A tryptophan on a β-strand offers a binder a broad, flat ring to lean against. One sits in the site considered here, on small ribosomal subunit protein bS6 from Thermodesulfobacteriota, where strands, a loop and a helical stretch face a minibinder with two helices. All the structures and outcomes that follow are computed, and none is measured.

The target sequence is: MRRYETIYILRPTMSENEITAVIENTNTILGTEGGQMISLDKWGVRTLAYEIKKETLGYYVYCDYACDPDNVIEMERRFRIDDSVMKYMTVKLEESIDEEGIVSARGEYEAAAIAAAKRAAEASDQEEDLDEDDTLDDDDVEND

The starting binder is: NRQLALEKLKLPYKRLQILAAVLKEDMAKNPDDGEEQEKDKRYLEMVFAMMIGIGKEIIEMIKSQ

A model of the two together, with the target as the first chain:
Amino acid sequence: MRRYETIYILRPTMSENEITAVIENTNTILGTEGGQMISLDKWGVRTLAYEIKKETLGYYVYCDYACDPDNVIEMERRFRIDDSVMKYMTVKLEESIDEEGIVSARGEYEAAAIAAAKRAAEASDQEEDLDEDDTLDDDDVEND
Amino acid sequence: NRQLALEKLKLPYKRLQILAAVLKEDMAKNPDDGEEQEKDKRYLEMVFAMMIGIGKEIIEMIKSQ
């Protein structure tokens, strides 16, 4: 199996049910004959730097996966005829990936998400602590 | 949590940077394939447009602090 990364952009006015339907159908195509999702992330509604089909917003879906190249061909064929898909791109990340590589890649995404959440929590705590320490001018006033 | 929201924007941005590097490498390996070059150029423009959009969101989130 080869490893790919796909970003596809949906019309920003789609309901959650419509978005979910597209994502689930796409995942079914990619999962054919042993294809495996490594990471799927709904980036949500984002500003486009330029218009795509007269829209300046789009709903972004990111996926990293391992599958047969034929699965990618079928997915992209479906995207071309689906009016809800404004744009898409697929890039091959690895010529070959095995089960161990897939497990490792999944772990890397999980670790990155945990690390990002930890950094955000620590930055918020440090920011509050620093603000309290920096704003405790009572010590400075008393020393004056 | 503003810091968590900022980190969630950085992850897509980082992925787009990696994707841009992969596309540039592919273009370098296939200099004589005109169709592949045009596909990679279109994709790179799309990647840059996404990065600009996400970058604007990051700036706006910082300004609203």
């Amino acid at each position: 199996m080869r490893r790919y990364e796909t970003i596809y952009i949906l019309r920003p006015t789609m309901s959650e049910n419509e978005i979910t339907a597209v994502i689930e159908n796409t995942n079914t195509i990619l999962g054919t004959e042993g294809g495996q999702m490594i990471s799927l992330d709904k980036w949500g509604v984002r500003t486009l730097a330029y218009e795509i089909k007269k829209e300046t917003l789009g709903y972004y879906v990111y996926c990293d996966y391992a599958c047969d190249p034929d699965n990618v061909i079928e997915m992209e064929r479906r995207f071309r005829i689906d009016d809800s898909v404004m744009k898409y791109m697929t890039v091959k990340l690895e010529e070959s990936i095995d089960e161990e590589g897939i497990v490792s890649a999944r772990g890397e995404y999980e670790a990155a998400a945990i690390a990002a959440a930890k950094r955000a929590a620590e930055a918020s705590d440090q920011e509050e602590d620093l603000d309290e320490d920096d704003t405790l001018d009572d010590d400075d006033v008393e020393n004056d | 949590n503003r810091q968590l929201a900022l980190e969630k924007l950085k992850l897509p941005y980082k992925r787009l940077q990696i994707l841009a590097a992969v596309l540039k490498e592919d273009m370098a390996k296939n200099p004589d394939d005109g169709e592949e070059q045009e596909k990679d150029k279109r994709y790179l423009e799309m990647v840059f447009a996404m990065m600009i959009g996400i970058g604007k969101e990051i700036i706006e989130m910082i300004k609203s602090q």

The tryptophan is target W43. Each variant is compared with the template, the best design so far, and its changes are kept only if it ranks better.

What happens if the binder takes R to T at position 15, L to V at 19 and Y to A at 43? In the first helix, R15 lies against target W43, Y62 and Y109, and L19 against target E5 and V91. In the second, Y43 touches target M89. The variant ranks far worse, with no reliable placement on the target. All three side chains shrink, so lost packing is plausible, though the blame cannot be divided.

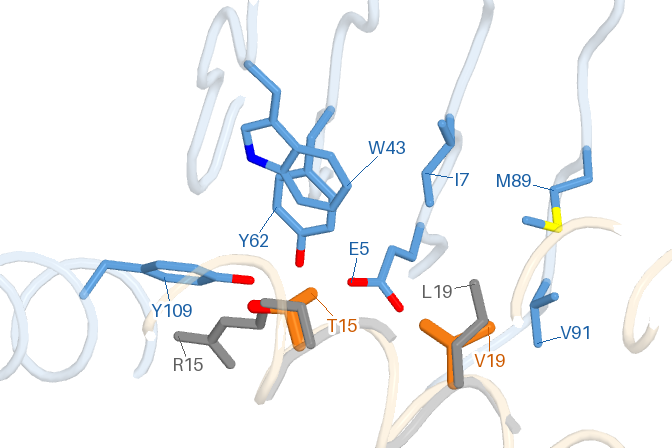
L to V at 19 and R to T at 15, overlaid on the template pose near target W43, Y62 and V91, with old side chains gray, new ones orange and target residues blue. The close-ups each come from a single predicted structure, whose polar contacts are dashed; the text follows the consensus of the predictions, so the two can differ.

How about E to R at position 7? Binder E7 rests on target A116 and A120 and forms a salt bridge with R119. The modelled interaction gets weaker, and the binder's position becomes uncertain. The likely reason is that an attraction to R119 turns into repulsion between two positive charges.

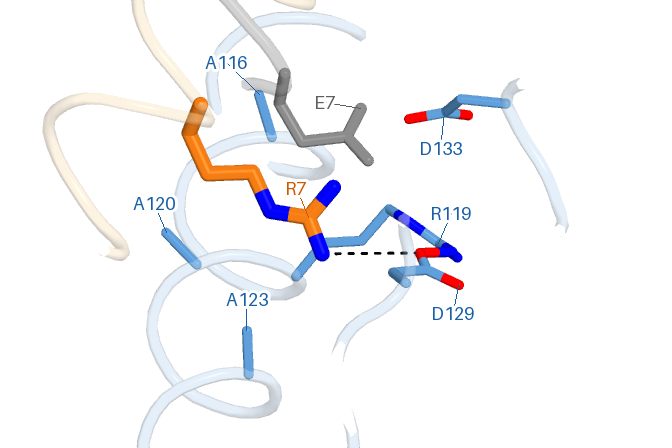
E to R at 7, with target A116, R119 and A120.

What does Y to E at position 43 do, where the binder's tyrosine meets target M89? This variant ranks worse. The glutamate still reaches M89, but a short, charged side chain is probably a poorer partner for methionine than an aromatic ring.

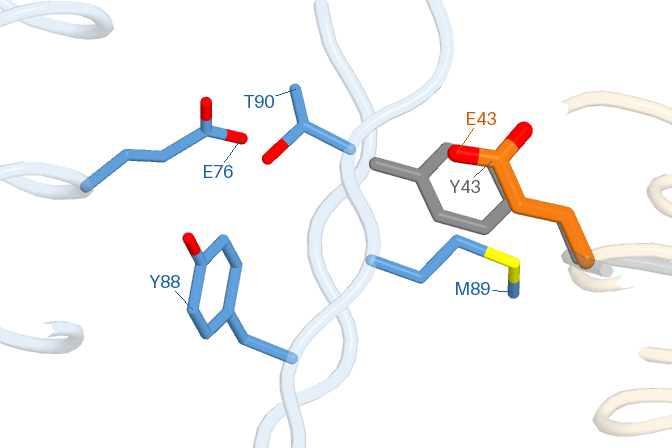
Y to E at 43, with target Y88, M89 and T90.

Where do L to F at position 16, L to I at 19 and E to M at 57 lead? Binder L16 touches target W43, L19 touches E5 and V91, and E57 forms a salt bridge with R46. The modelled interaction gets much weaker, and no dependable pose emerges. Methionine cannot keep the salt bridge, but either reshaped hydrophobic side chain could also be responsible.

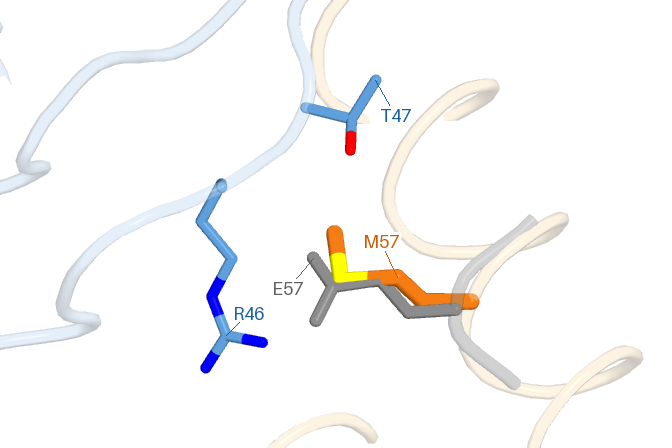
E to M at 57, overlaid on the template pose beside target R46 and T47.

What follows from I to F at position 54, a second-helix residue with no consistent target contact? The variant ranks better and becomes the template. Binder F54 lies against target W43 and R46, probably because its larger ring spans a gap, and aromatic faces suit both tryptophan and arginine. Elsewhere, binder L11 gains target A116, V22 shifts from V91 to L93, and E57 stops packing against R46 while keeping the salt bridge.

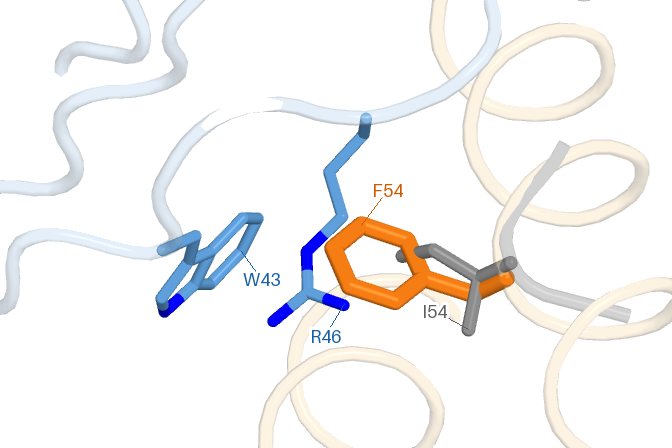
I to F at 54, with target W43 and R46.

What comes of L to K at position 16, where the binder's leucine rests on target W43? The ranking is far worse, and the complex is no longer predicted with confidence. Lysine brings a charge that needs water or a partner, which is probably costly where leucine covered the ring.

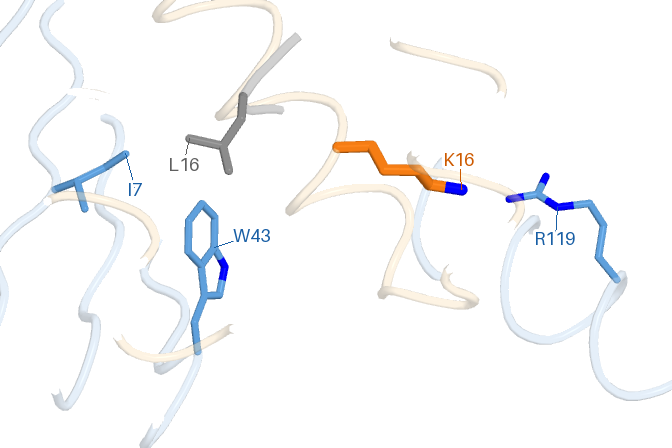
L to K at 16, overlaid on the template pose near target I7 and W43.

How does the binder respond to L to W at position 9, R to H at 15 and M to E at 46? Its L9 only grazes target R46, R15 meets W43, Y62 and Y109, and M46 lies against K87 and M89. The modelled interaction gets much weaker, leaving no trustworthy pose. Added bulk, the shorter reach of histidine or a charge beside target M89 could each contribute.

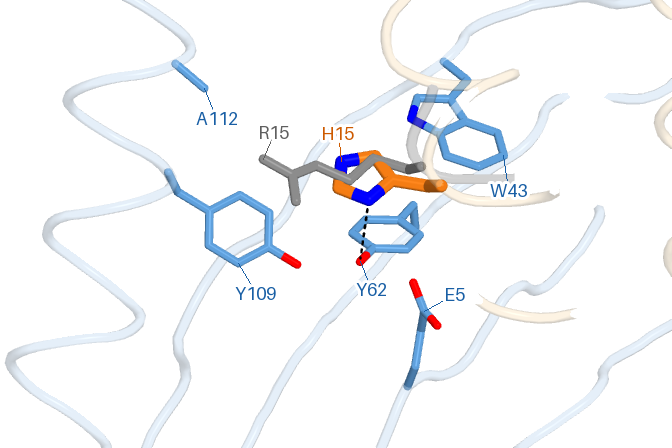
R to H at 15, with target E5, W43, Y62 and Y109.

What about A to S at position 49, F to I at 54 and E to L at 57? In the binder's second helix, A49 touches target Y50, F54 touches W43 and R46, and E57 pairs with R46. This combination ranks far worse and has no settled pose. Restoring isoleucine undoes the earlier gain, and leucine cannot form the salt bridge, so target R46 plausibly loses both partners. The serine's share is unknown.

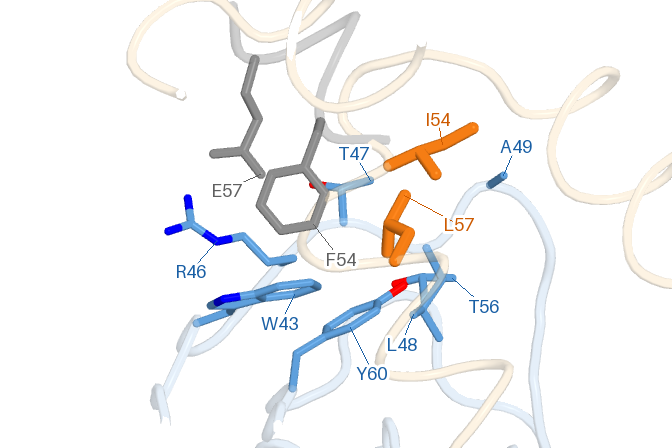
E to L at 57 and F to I at 54, overlaid on the template pose near target W43 and R46.

What does R to L at position 15 do alone, given that the binder's arginine lies against target W43, Y62 and Y109? The modelled interaction gets much weaker, and the binder finds no convincing placement. These aromatic neighbours seem to want more than a greasy surface: arginine offers length and a flat, charged tip that can stack and hydrogen bond. That would also fit the earlier variants carrying threonine and histidine.

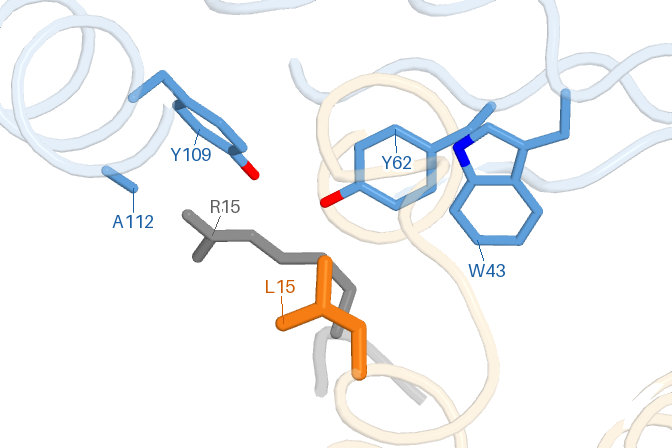
R to L at 15, overlaid on the template pose near target W43, Y62 and Y109.

What results from G to V at position 53, where the binder's glycine just brushes target T47? The variant ranks better, and the template now carries V53 alongside F54. Valine meets target T47, L48 and A49, apparently filling space that glycine left open beside the loop. Binder R15 also gains a salt bridge with target E5 and a hydrogen bond to Y62, though it comes near the positive R3.

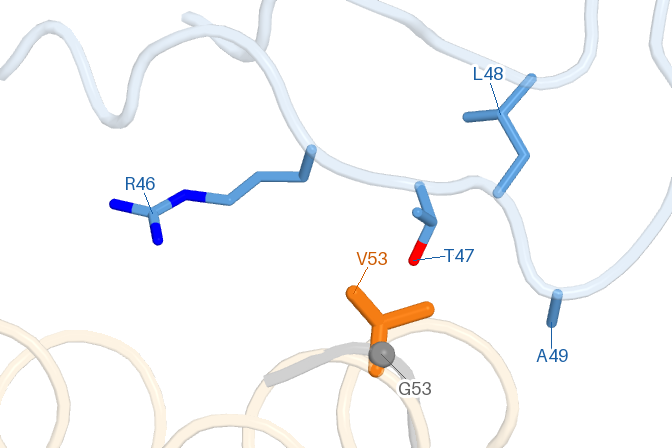
G to V at 53, with target T47, L48 and A49.

How do L to M at position 4, L to Y at 19 and E to D at 57 fare? Binder L4 touches target A120, L19 meets E5 and V91, and E57 both rests on R46 and pairs with its charge. They rank far worse, and the pose cannot be trusted. Tyrosine may crowd the strand surface and aspartate may fall short of R46, but neither is tested alone.

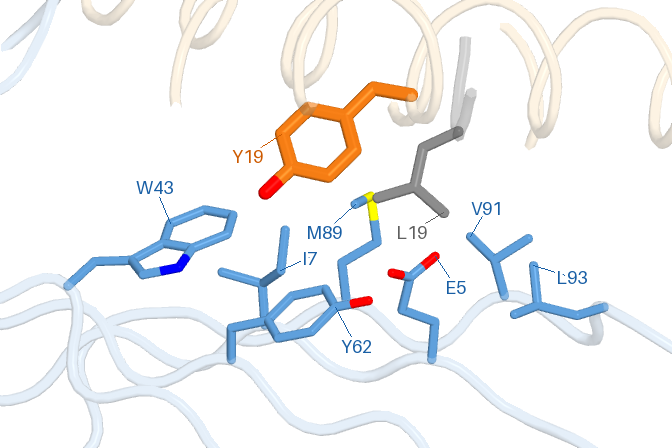
L to Y at 19, overlaid on the template pose near target E5 and V91.

What is the effect of Q to E at position 3, L to F at 11 and L to A at 23? Binder Q3 touches target A120 and A123 and hydrogen bonds to E127, L11 skims A112 and A116, and L23 covers V91. The modelled interaction gets much weaker. Binder E3 keeps the alanine contacts but puts a negative charge near target E127, F11 reaches Y109, and A23 loses V91. The second helix adjusts too: Y43 gains target V91 and M50 gains M89, while V47 leaves M89 and E57 packs less against R46. Repulsion and the lost leucine contact are both plausible costs.

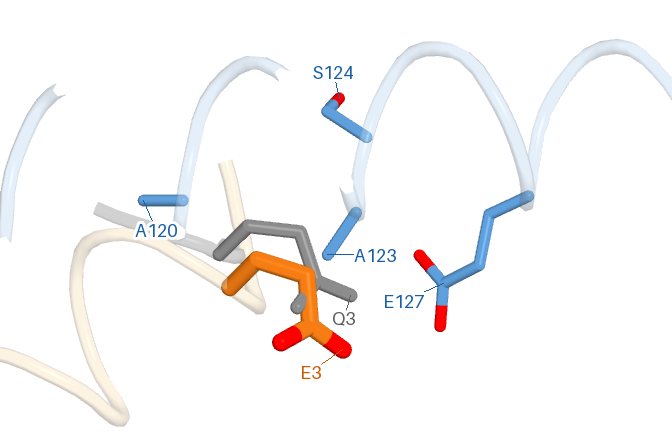
Q to E at 3, with target A120, A123 and E127.

What do N to D at position 1, P to I at 12 and M to I at 61 bring? Binder N1 makes glancing contact with target S124, P12 touches W43, and M61 has no regular target partner. The variant ranks better, so all three enter the template. Their contacts stay much the same, while binder L11 gains target A112 and R15 is no longer close to R3. Removing a proline may steady the first helix, but the contacts do not single out a cause.

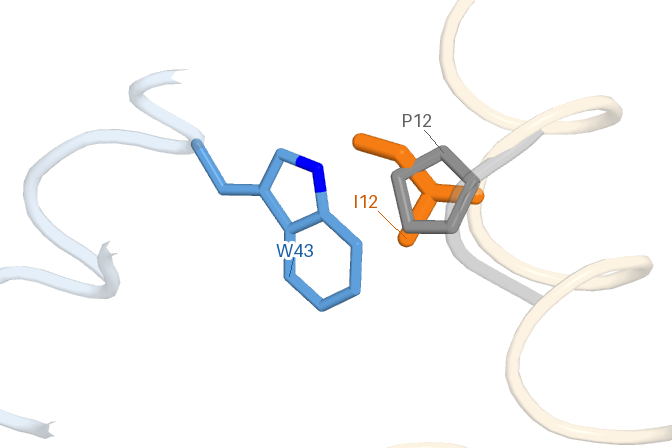
P to I at 12, with target W43.

What happens with L to E at position 16, the binder leucine against target W43? The modelled interaction gets much weaker, with no credible pose. Since lysine also ranked far worse, the likely problem is placing a charge of either sign on this hydrophobic patch.

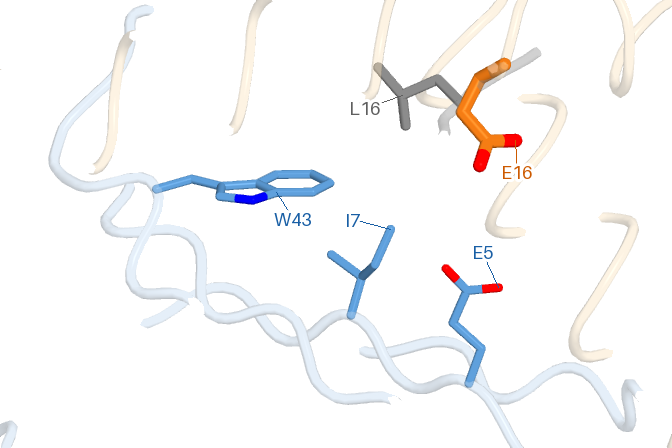
L to E at 16, overlaid on the template pose near target E5, I7 and W43.

How does the design take Q to E at position 17, L to E at 19 and F to H at 54? Binder Q17 has no lasting target contact, L19 lies against E5 and V91, and F54 against W43 and R46. It ranks far worse, and its placement is unreliable. Glutamate at 19 could repel target E5, and histidine is smaller and more polar than phenylalanine, though their effects cannot be separated.

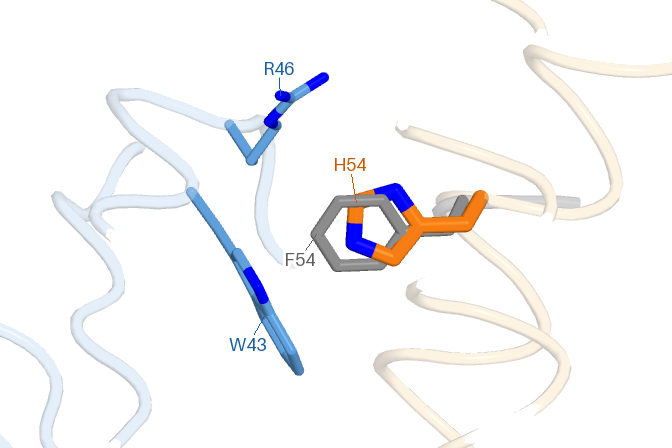
F to H at 54, overlaid on the template pose beside target W43 and R46.

What of K to Y at position 8, K to A at 41 and K to A at 56, three binder lysines without consistent target contacts? The modelled interaction gets much weaker, and no firm pose is found. The contacts do not explain this. Losing positive charge against an acidic target is one possibility, and disturbing the binder's own fold is another.

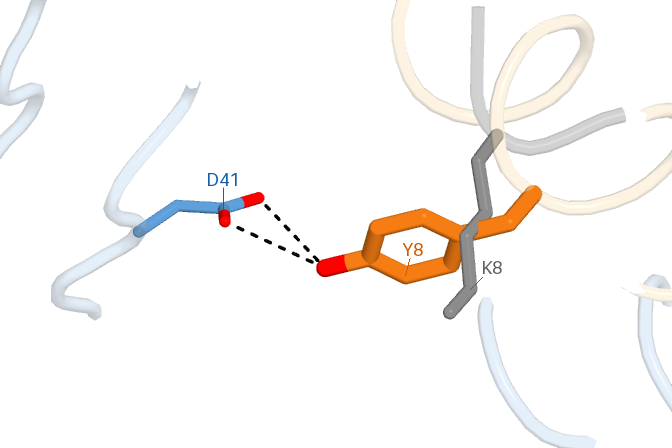
K to Y at 8, with target D41.

Where do F to L at position 54, I to L at 59 and Q to K at 65 leave the design? Binder F54 rests against target W43 and R46, I59 has no regular target contact, and Q65 grazes E127. This variant ranks far worse. Binder L54 keeps R46 but loses W43, and neither L59 nor K65 holds a target contact. Packing also fades between binder V53 and target L48, and between E57 and R46. Losing the ring is the likeliest cause, consistent with the earlier gain from phenylalanine, although it is not isolated here.

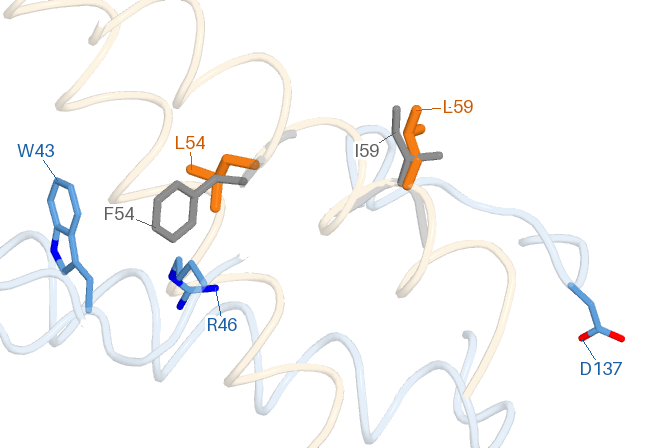
F to L at 54 and I to L at 59, with target W43, R46 and D137.

What does I to V at position 12 do to the binder's contact with target W43? The ranking is about the same, and the template keeps isoleucine. Valine still touches the ring, suggesting that the extra carbon matters little.

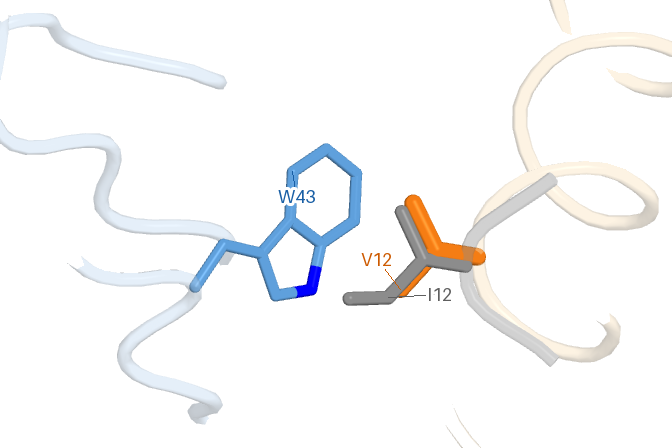
I to V at 12, with target W43.

The best design overall ranks far better than the start and has a confidently predicted interface. It carries N to D at position 1, P to I at 12, G to V at 53, I to F at 54 and M to I at 61.

Its sequence is: DRQLALEKLKLIYKRLQILAAVLKEDMAKNPDDGEEQEKDKRYLEMVFAMMIVFGKEIIEIIKSQ

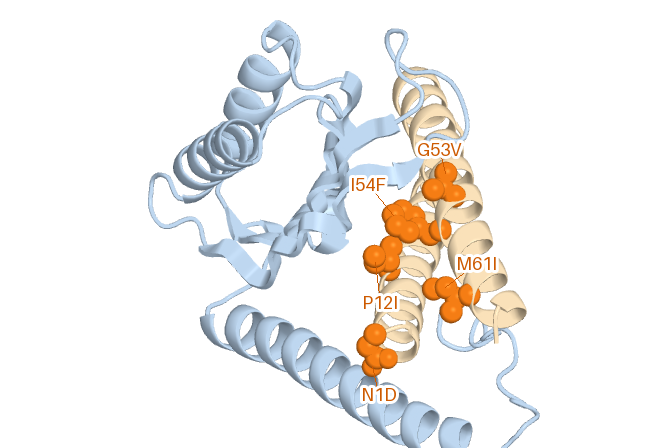
The final complex, with the target pale blue, the binder pale orange and side chains that differ from the start as orange spheres.

What, then, does this target want? The predictions favor hydrophobic cover for target W43: leucine at binder position 16, isoleucine or valine at 12, and phenylalanine at 54, which also reaches R46. They favor valine over glycine at 53, against target T47 to A49. Arginine is preferred at 15, where target Y109 is its contact in the final model, and glutamate at 7, opposite R119.

At binder position 43, tyrosine is favored over glutamate beside target M89. The evidence is less direct for leucines at 19 and 23 over target V91, glutamine at 3 near E127 and glutamate at 57 against R46, since these were only changed in groups.

The predictions argue against a charge at binder position 16, a positive residue facing target R119, and shorter replacements for binder R15 or F54. They also suggest caution in replacing several binder lysines at once, even ones that appear to touch nothing on the target.